The target was small ribosomal subunit protein uS15 from Thermus thermophilus.

Target sequence (residues cited without a prefix): PITKEEKQKVIQEFARFPGDTGSTEVQVALLTLRINRLSEHLKVHKKDHHSHRGLLMMVGQRRRLLRYLQREDPERYRALIEKLGIRG

Starting antibody Fv (heavy chain H: and light chain L:, each numbered sequentially): VH: QVQLVQSGAEVKKPGSSVKVSCKASGYTLTGSIISWVRQAPGQGLEYLGIIDALDGNTNYNEKFKGRVTITADKSTSTAYMELSSLRSEDTAVYYCARDSGGSPPYAYAFAVWGQGTMVTVSS VL: DVVMTQSPLSLPVTLGQPASISCRSSQSQDDNNVLNALYWFQQRPGQSPRRLIYKTSERSSGVPDRFSGSGSGTDFTLKISRVEAEDVGVYYCMQVSVNGYTFGQGTKLEIK

Predicted starting complex, target first:
């Protein structure tokens, strides 16, 4: 489970302005934290089919947000994927 | 080169609303962070709120929550600040300002300022 | 709520002499709710404010090197090594937190 402290740290790292909890960057970063944590969980708990479905949904959500950002602001998109270490 | 050009001065009656525009010149506003600040005559600077012009995501100074609305129109590269239920105390010069750019978490705020818009509230 | 207190509020200075403006925050820069350290702005008579310093000590483009910022925690300082006539105006500090921006009350610099 993701702690409140871990979530806040990610928000602060990716916020675009004071009070930003909802920008595309913040949303993608939070999804990436959740995706990574759930991926590690599934390496140990391989028969947890509910969590696997959840992982697929989050990956799809992140992809849609990344495609949106890539279309609207390619420079922000490139900076975001570089900072997170993910492939667009 | 890069400028923020604001709408002209306004005279308003108490209880009405004012909407000030802030148009980007020499660049697009898409993805820009625009902040709004005011300065009553002879007084200091007071933050009102902020918007990411790409997705419309905002944050407001708690003092003005419920009265201030900040929006942006990507197609015209223009941000707007609307203040409702005006009082004589709202008489001030209203400024917009933008970041100098940069990736999160570094908000390099207030790098470029508009020329200001005088709003006078009088009966 | 964050309160930014500037000192002095009025600063008469002789041309060519140094000037120093203090800014104290009610909330430490070490607090998790504080971002991007401290900013300084200059507002010349009749003009829009202009950013001088961001991130406590970084000069904005076009700002002469006679301006410098320093500080940490709750205490910050703007220094002008040699005051020139064009430096007349009001100087504001500003703290960035997770919830927004808070300006100091201003310091009016005048040539005596």
């Amino acid at each position: 489970p993701i702690t409140k402290e871990e979530k806040q740290k990610v928000i602060q790292e990716f916020a675009r302005f004071p009070g930003d909890t909802g920008s595309t960057e913040v949303q993608v970063a939070l999804l990436t934290l959740r995706i990574n944590r759930l991926s590690e969980h599934l390496k140990v708990h391989k028969k947890d089919h509910h969590s696997h479905r959840g992982l697929l949904m989050m990956v799809g959500q992140r992809r849609r947000l990344l495609r949106y950002l890539q279309r609207e602001d390619p420079e922000r998109y490139r900076a975001l994927i570089e900072k997170l270490g993910i492939r667009g | 080169q890069v400028q923020l050009v604001q709408s002209g001065a306004e005279v308003k009656k108490p209880g009405s609303s004012v909407k000030v525009s802030c148009k980007a010149s020499g660049y697009t506003l898409t993805g820009s962070i625009i902040s709004w600040v005011r300065q009553a005559p002879g007084q200091g600077l007071e933050y009102l709120g902020i918007i990411d012009a790409l997705d419309g995501n905002t944050n407001y100074n708690e003092k003005f929550k419920g009265r201030v609305t900040i929006t942006a129109d990507k197609s015209t590269s223009t941000a707007y600040m609307e203040l409702s239920s005006l009082r004589s105390e709202d008489t001030a010069v209203y400024y917009c300002a933008r970041d100098s750019g940069g990736s999160p978490p570094y908000a390099y705020a207030f790098a470029v300022w508009g020329q200001g818009t005088m709003v006078t509230v009088s009966s | 709520d964050v309160v930014m207190t500037q000192s002095p509020l009025s600063l008469p200075v002789t041309l060519g002499q140094p000037a120093s403006i203090s800014c104290r925050s009610s909330q430490s820069q070490d607090d998790n709710n504080v971002l991007n350290a401290l900013y300084w702005f200059q507002q010349r008579p009749g003009q829009s404010p202009r950013r001088l310093i961001y991130k406590t000590s970084e000069r904005s483009s076009g700002v002469p090197d006679r301006f410098s910022g320093s500080g940490s925690g709750t205490d910050f300082t703007l220094k002008i090594s040699r005051v020139e006539a064009e430096d007349v105006g009001v100087y504001y500090c500003m703290q960035v937190s997770v919830n927004g921006y808070t300006f100091g009350q201003g310091t009016k610099l005048e040539i005596k």

All structures and binding effects described here were computed, not measured.

Round 1 combined H:D55N, H:N57A, H:G102S and L:S97D, and outperformed the starting design in silico. H:N55 gained a hydrogen bond to the backbone of target G22, while H:A57 preserved packing against F17 and G22. H:S102 bonded to R16 through its backbone and rested against E75, although the H:D52 salt bridge to R16 was lost. No replacement could be credited alone, and all four were carried forward as the reference.

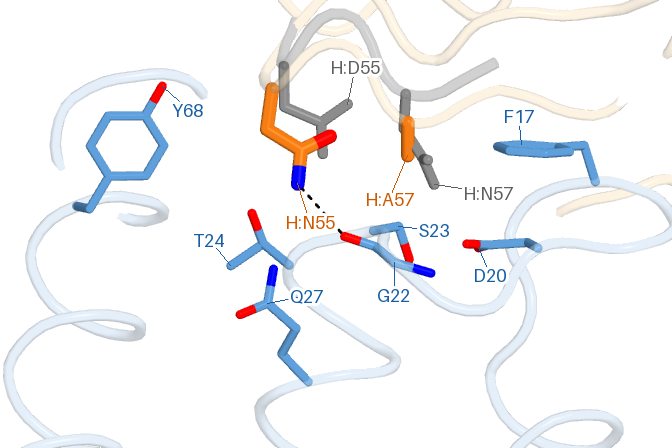
H:N57A and H:D55N near target F17, G22, S23 and T24, with old side chains gray, new ones orange and target residues blue. Here and below, any dashes link polar atoms that lie close in one sampled model; the text counts only contacts that most of the models share.

In round 2, H:D52L, H:T58L, H:P105S and L:L35M were predicted to be severely damaging and were discarded. The variant could not be placed reliably on the target, so its contacts were unknown. Leucine could not reproduce the salt bridge from H:D52 to R76, which offered one possible explanation.

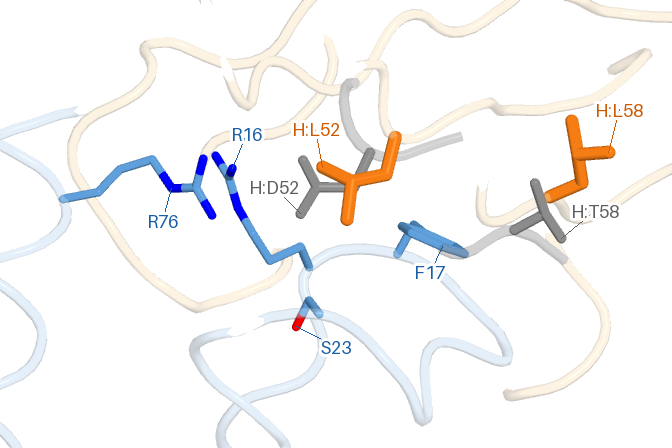
H:D52L and H:T58L with target R16, F17, S23 and R76.

Round 3 introduced H:T58I and H:G101D, which were predicted to be tolerated without benefit, leaving the reference unchanged. H:D101 formed a salt bridge and a backbone hydrogen bond with R16, while H:I58 stayed peripheral. Losses elsewhere, including the bond from H:N59 to the P18 backbone, may have offset the new charge pair.

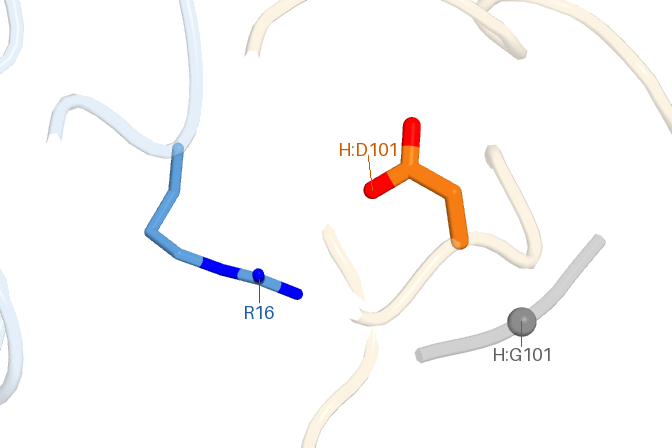
H:G101D beside target R16.

The round 4 variant, carrying H:Y106F and L:V98L, underperformed the reference by a wide margin in silico. Without its hydroxyl, the H:106 ring still lay against A15, F17 and P18 but no longer against R16, which also lost its bond to H:S102. L:L98 added packing with Q8 and Q12, yet H:N59 lost contacts with P18 and G19. Either conservative change might have disturbed the fit to this target loop.

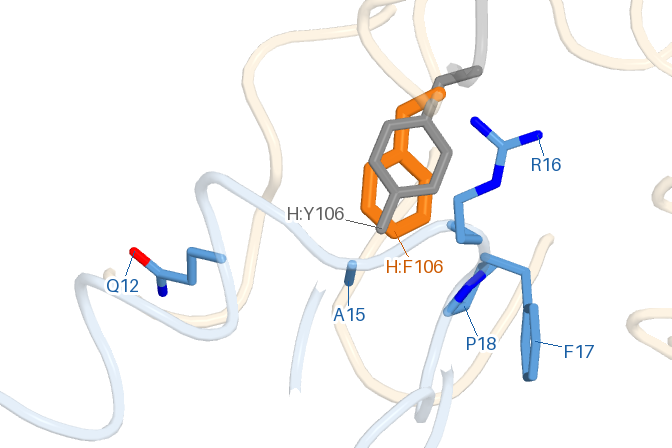
H:Y106F with target Q12, A15, R16, F17 and P18.

Round 5 tested H:N55H, H:N59F, H:S102Y and H:Y106I, a set that was expected to hurt greatly and was dropped. H:H55 bonded to Y68 instead of G22, H:F59 could not keep the hydrogen bond to P18, and H:Y102 had no lasting contact. H:I106 retained the tyrosine's packing partners and added a backbone bond to R16. Exchanging small polar groups for rings was therefore a plausible cause.

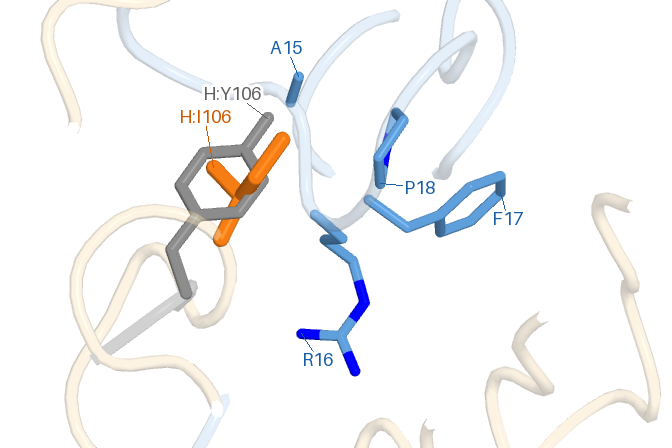
H:Y106I alongside target A15 through P18.

In round 6, H:G31S and L:G100T were predicted to be advantageous, and both entered the reference. H:S31 kept the glycine's backbone bond to R76 and added packing and a hydrogen bond with D73, whose carboxylate suited a small hydroxyl donor. L:T100, like the glycine before it, only grazed P18. The contacts pointed to the serine, but it was not tested alone.

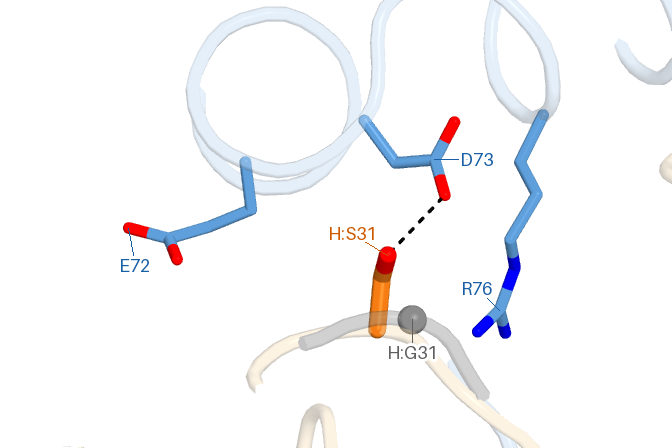
H:G31S with target E72, D73 and R76.

Round 7 brought L:V98P and L:N99S, which were expected to help slightly and were retained. L:P98 preserved the backbone bond to G19 but gave up packing with Q12, and L:S99 remained marginal. Elsewhere, H:D52 regained its salt bridge to R16 and H:P105 engaged R16 and E25, while H:Y106 left A15 and F17. Any benefit may thus have been indirect.

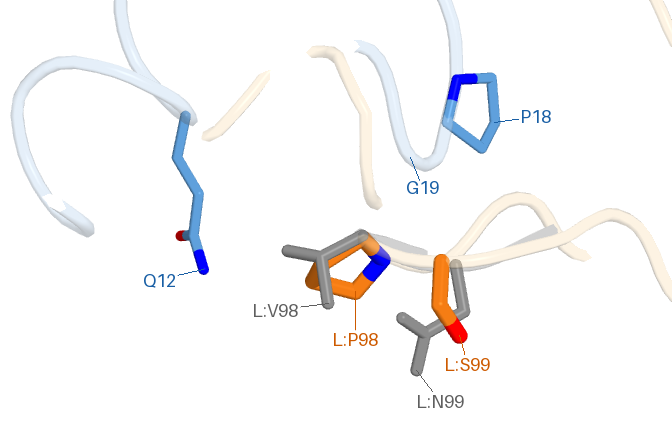
L:V98P and L:N99S near target Q12, P18 and G19.

With H:S103R and H:A107L, round 8 roughly matched the reference in silico and was not adopted. H:R103 only brushed R16, and H:L107 lost the alanine's backbone bond to that residue. A restored bond from H:S102 to R16 and renewed packing around F17 may have compensated.

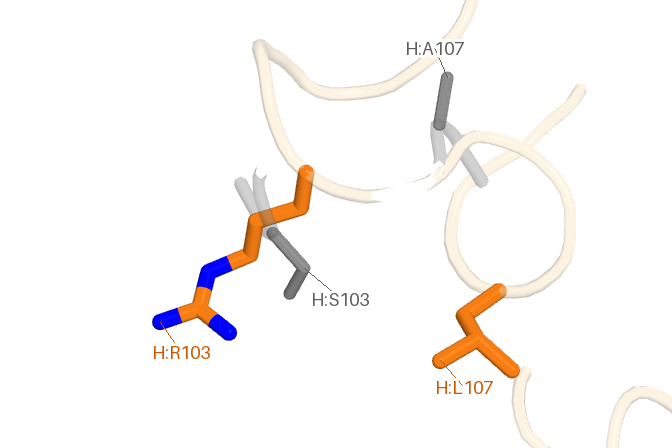
H:A107L and H:S103R, with the old binder superimposed on the new pose.

Round 9 paired H:Y106D with L:S99E and was predicted to be damaging, so the reference stood. The short aspartate lost the tyrosine's packing against R16, and L:E99 found no firm partner. R16 traded its links to H:D52 and H:P105 for links to H:D99 and H:S103, possibly a poorer arrangement.

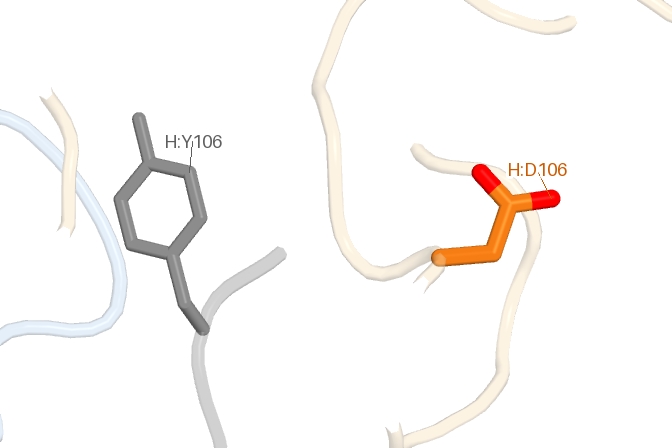
H:Y106D, with the old binder overlaid on the new pose.

In round 10, H:P105D and L:D97R underperformed in silico and were set aside. The proline had bonded to R16 through its backbone and packed against E25, whereas H:D105 held no stable contact, perhaps because E25 repelled it. Neighboring H:P104 and H:A107 also lost contacts. L:R97 stayed at the fringe of P18, although an effect of its charge reversal could not be excluded.

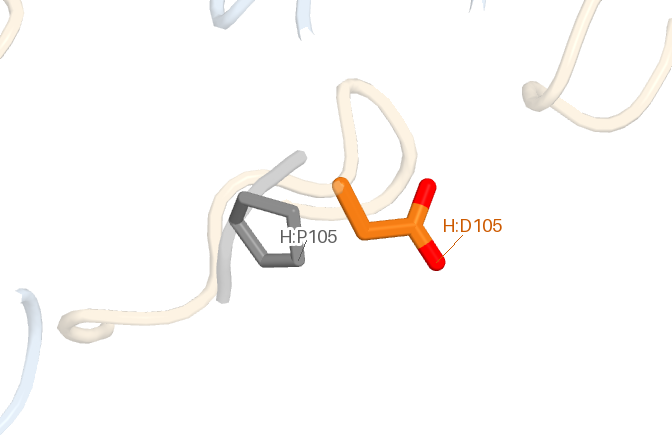
H:P105D, with the old binder aligned to the new pose.

Round 11 made H:D52E and H:N55D, which probably underperformed in silico and were not kept. H:E52 maintained the salt bridges to R16 and R76. H:D55 exchanged the G22 backbone bond for hydrogen bonds to T24 and Y68 and a salt bridge to R76, but sat close to the acidic E25. That repulsion, or the loss of backbone bonds from H:S31 and H:L54, may have outweighed the additions.

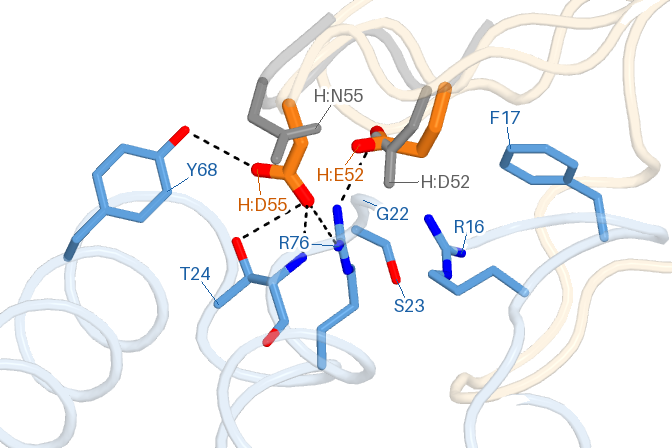
H:N55D and H:D52E among target R16, G22, T24, Y68 and R76.

The round 12 replacements, H:I33L, H:Y106E, H:A107L and H:Y108T, were predicted to be tolerated but did not displace the reference. H:L33 kept F17 and released R16, H:E106 lost its hold on the target, and H:108 remained out of contact. New packing of H:L107 against R16 and bonds from H:S102 may have made up the difference. In this setting, H:Y106 appeared dispensable.

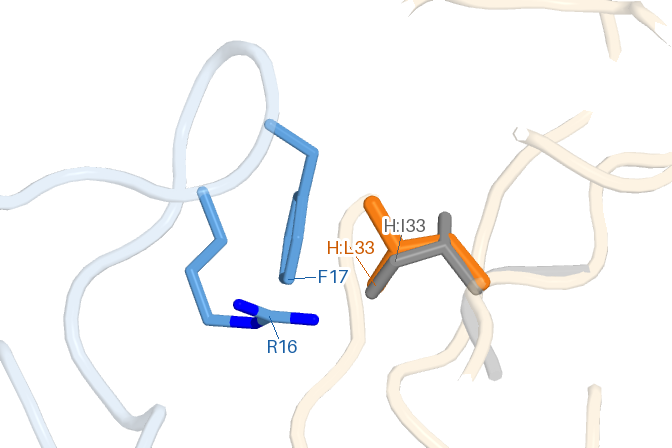
H:I33L next to target R16 and F17.

Round 13 combined H:L54M and H:A107W, which were expected to hurt substantially and were rejected. Methionine extended the leucine's packing to T24 and L69, while tryptophan lay against R16 and E25 without the alanine's backbone bond. H:D52 lost its bridge to R16, and H:A57 left G22. The added bulk may have shifted the interface, though neither replacement was isolated.

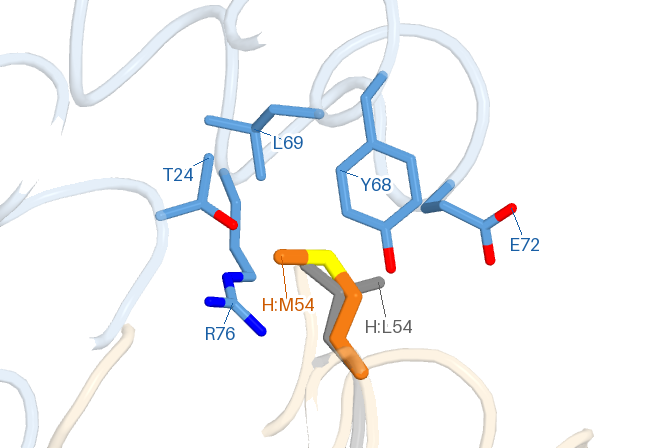
H:L54M with target T24, Y68, L69, E72 and R76.

In round 14, H:N55D and H:Y106E underperformed the reference in silico. H:D55 again left G22 for T24 and approached E25, H:E106 made no persistent contact, and H:S31 detached from D73 and R76. Because H:Y106E had been tolerated in round 12, the aspartate was the likelier cause, although the accompanying replacements differed.

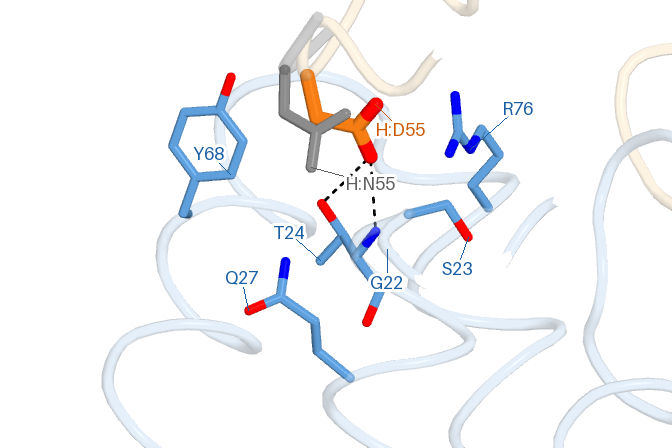
H:N55D near target G22, S23, T24 and Y68.

Round 15 tested H:S31H and H:T58M, which were predicted to be slightly damaging and were not retained. Histidine kept the D73 contacts and bonded to the E72 backbone, but lost the backbone bond to R76. H:M58 scarcely reached F17. Contacts lost by H:P104 and H:P105 may also have contributed.

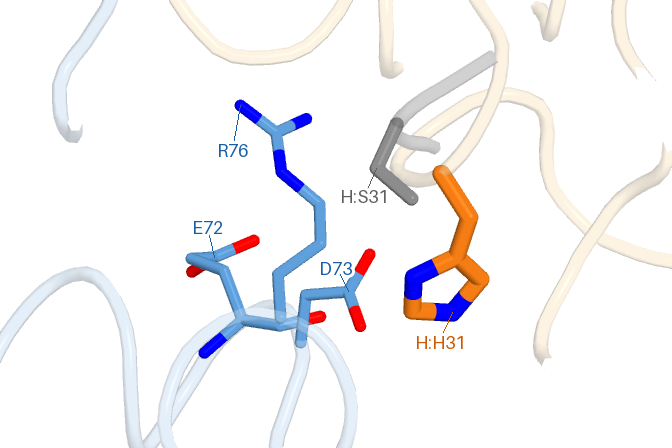
H:S31H with target E72, D73 and R76.

The best design was the round 7 reference, which far outperformed the start in silico and had a confidently modelled interface. It carried H:G31S, H:D55N, H:N57A, H:G102S, L:S97D, L:V98P, L:N99S and L:G100T.

Final sequence: VH: QVQLVQSGAEVKKPGSSVKVSCKASGYTLTSSIISWVRQAPGQGLEYLGIIDALNGATNYNEKFKGRVTITADKSTSTAYMELSSLRSEDTAVYYCARDSGSSPPYAYAFAVWGQGTMVTVSS VL: DVVMTQSPLSLPVTLGQPASISCRSSQSQDDNNVLNALYWFQQRPGQSPRRLIYKTSERSSGVPDRFSGSGSGTDFTLKISRVEAEDVGVYYCMQVDPSTYTFGQGTKLEIK

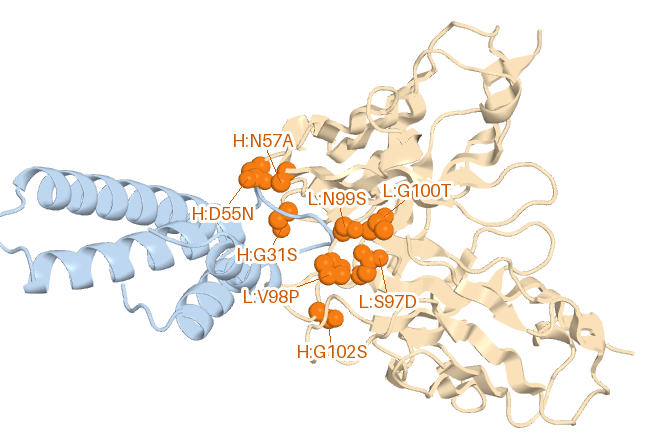
The final complex, with the target pale blue, the binder pale orange and side chains differing from the start as orange spheres.

Overall, the predictions favored a binder spanning the target's R16–G22 loop and the Y68–A79 surface. Hydrophobic side chains covered F17 (H:I33, H:I50, L:L35) and P18 (L:V96, L:Y101). Neutral amides at H:55 and H:59 bonded to the loop backbone, as did the main chain of L:P98. An aspartate at H:52 bridged R16 and R76, and the H:P105–H:A107 segment held R16 largely through backbone bonds. On the other surface, the preferred features were a small hydroxyl at H:31 facing D73, leucine at H:54 against Y68, E72 and R76, and H:K74 paired with E72.

Since replacements always came in groups, the liabilities were inferred. The predictions disfavored acids near E25 at H:55 or H:105, replacement of H:D52, and rings in place of the small polar residues. Tryptophan at H:107 was suspect although leucine was tolerated, and most variants lacking H:Y106 fared worse. Preserving the backbone hydrogen bonds around the target loop was generally favored over adding bulk or charge to reach further residues.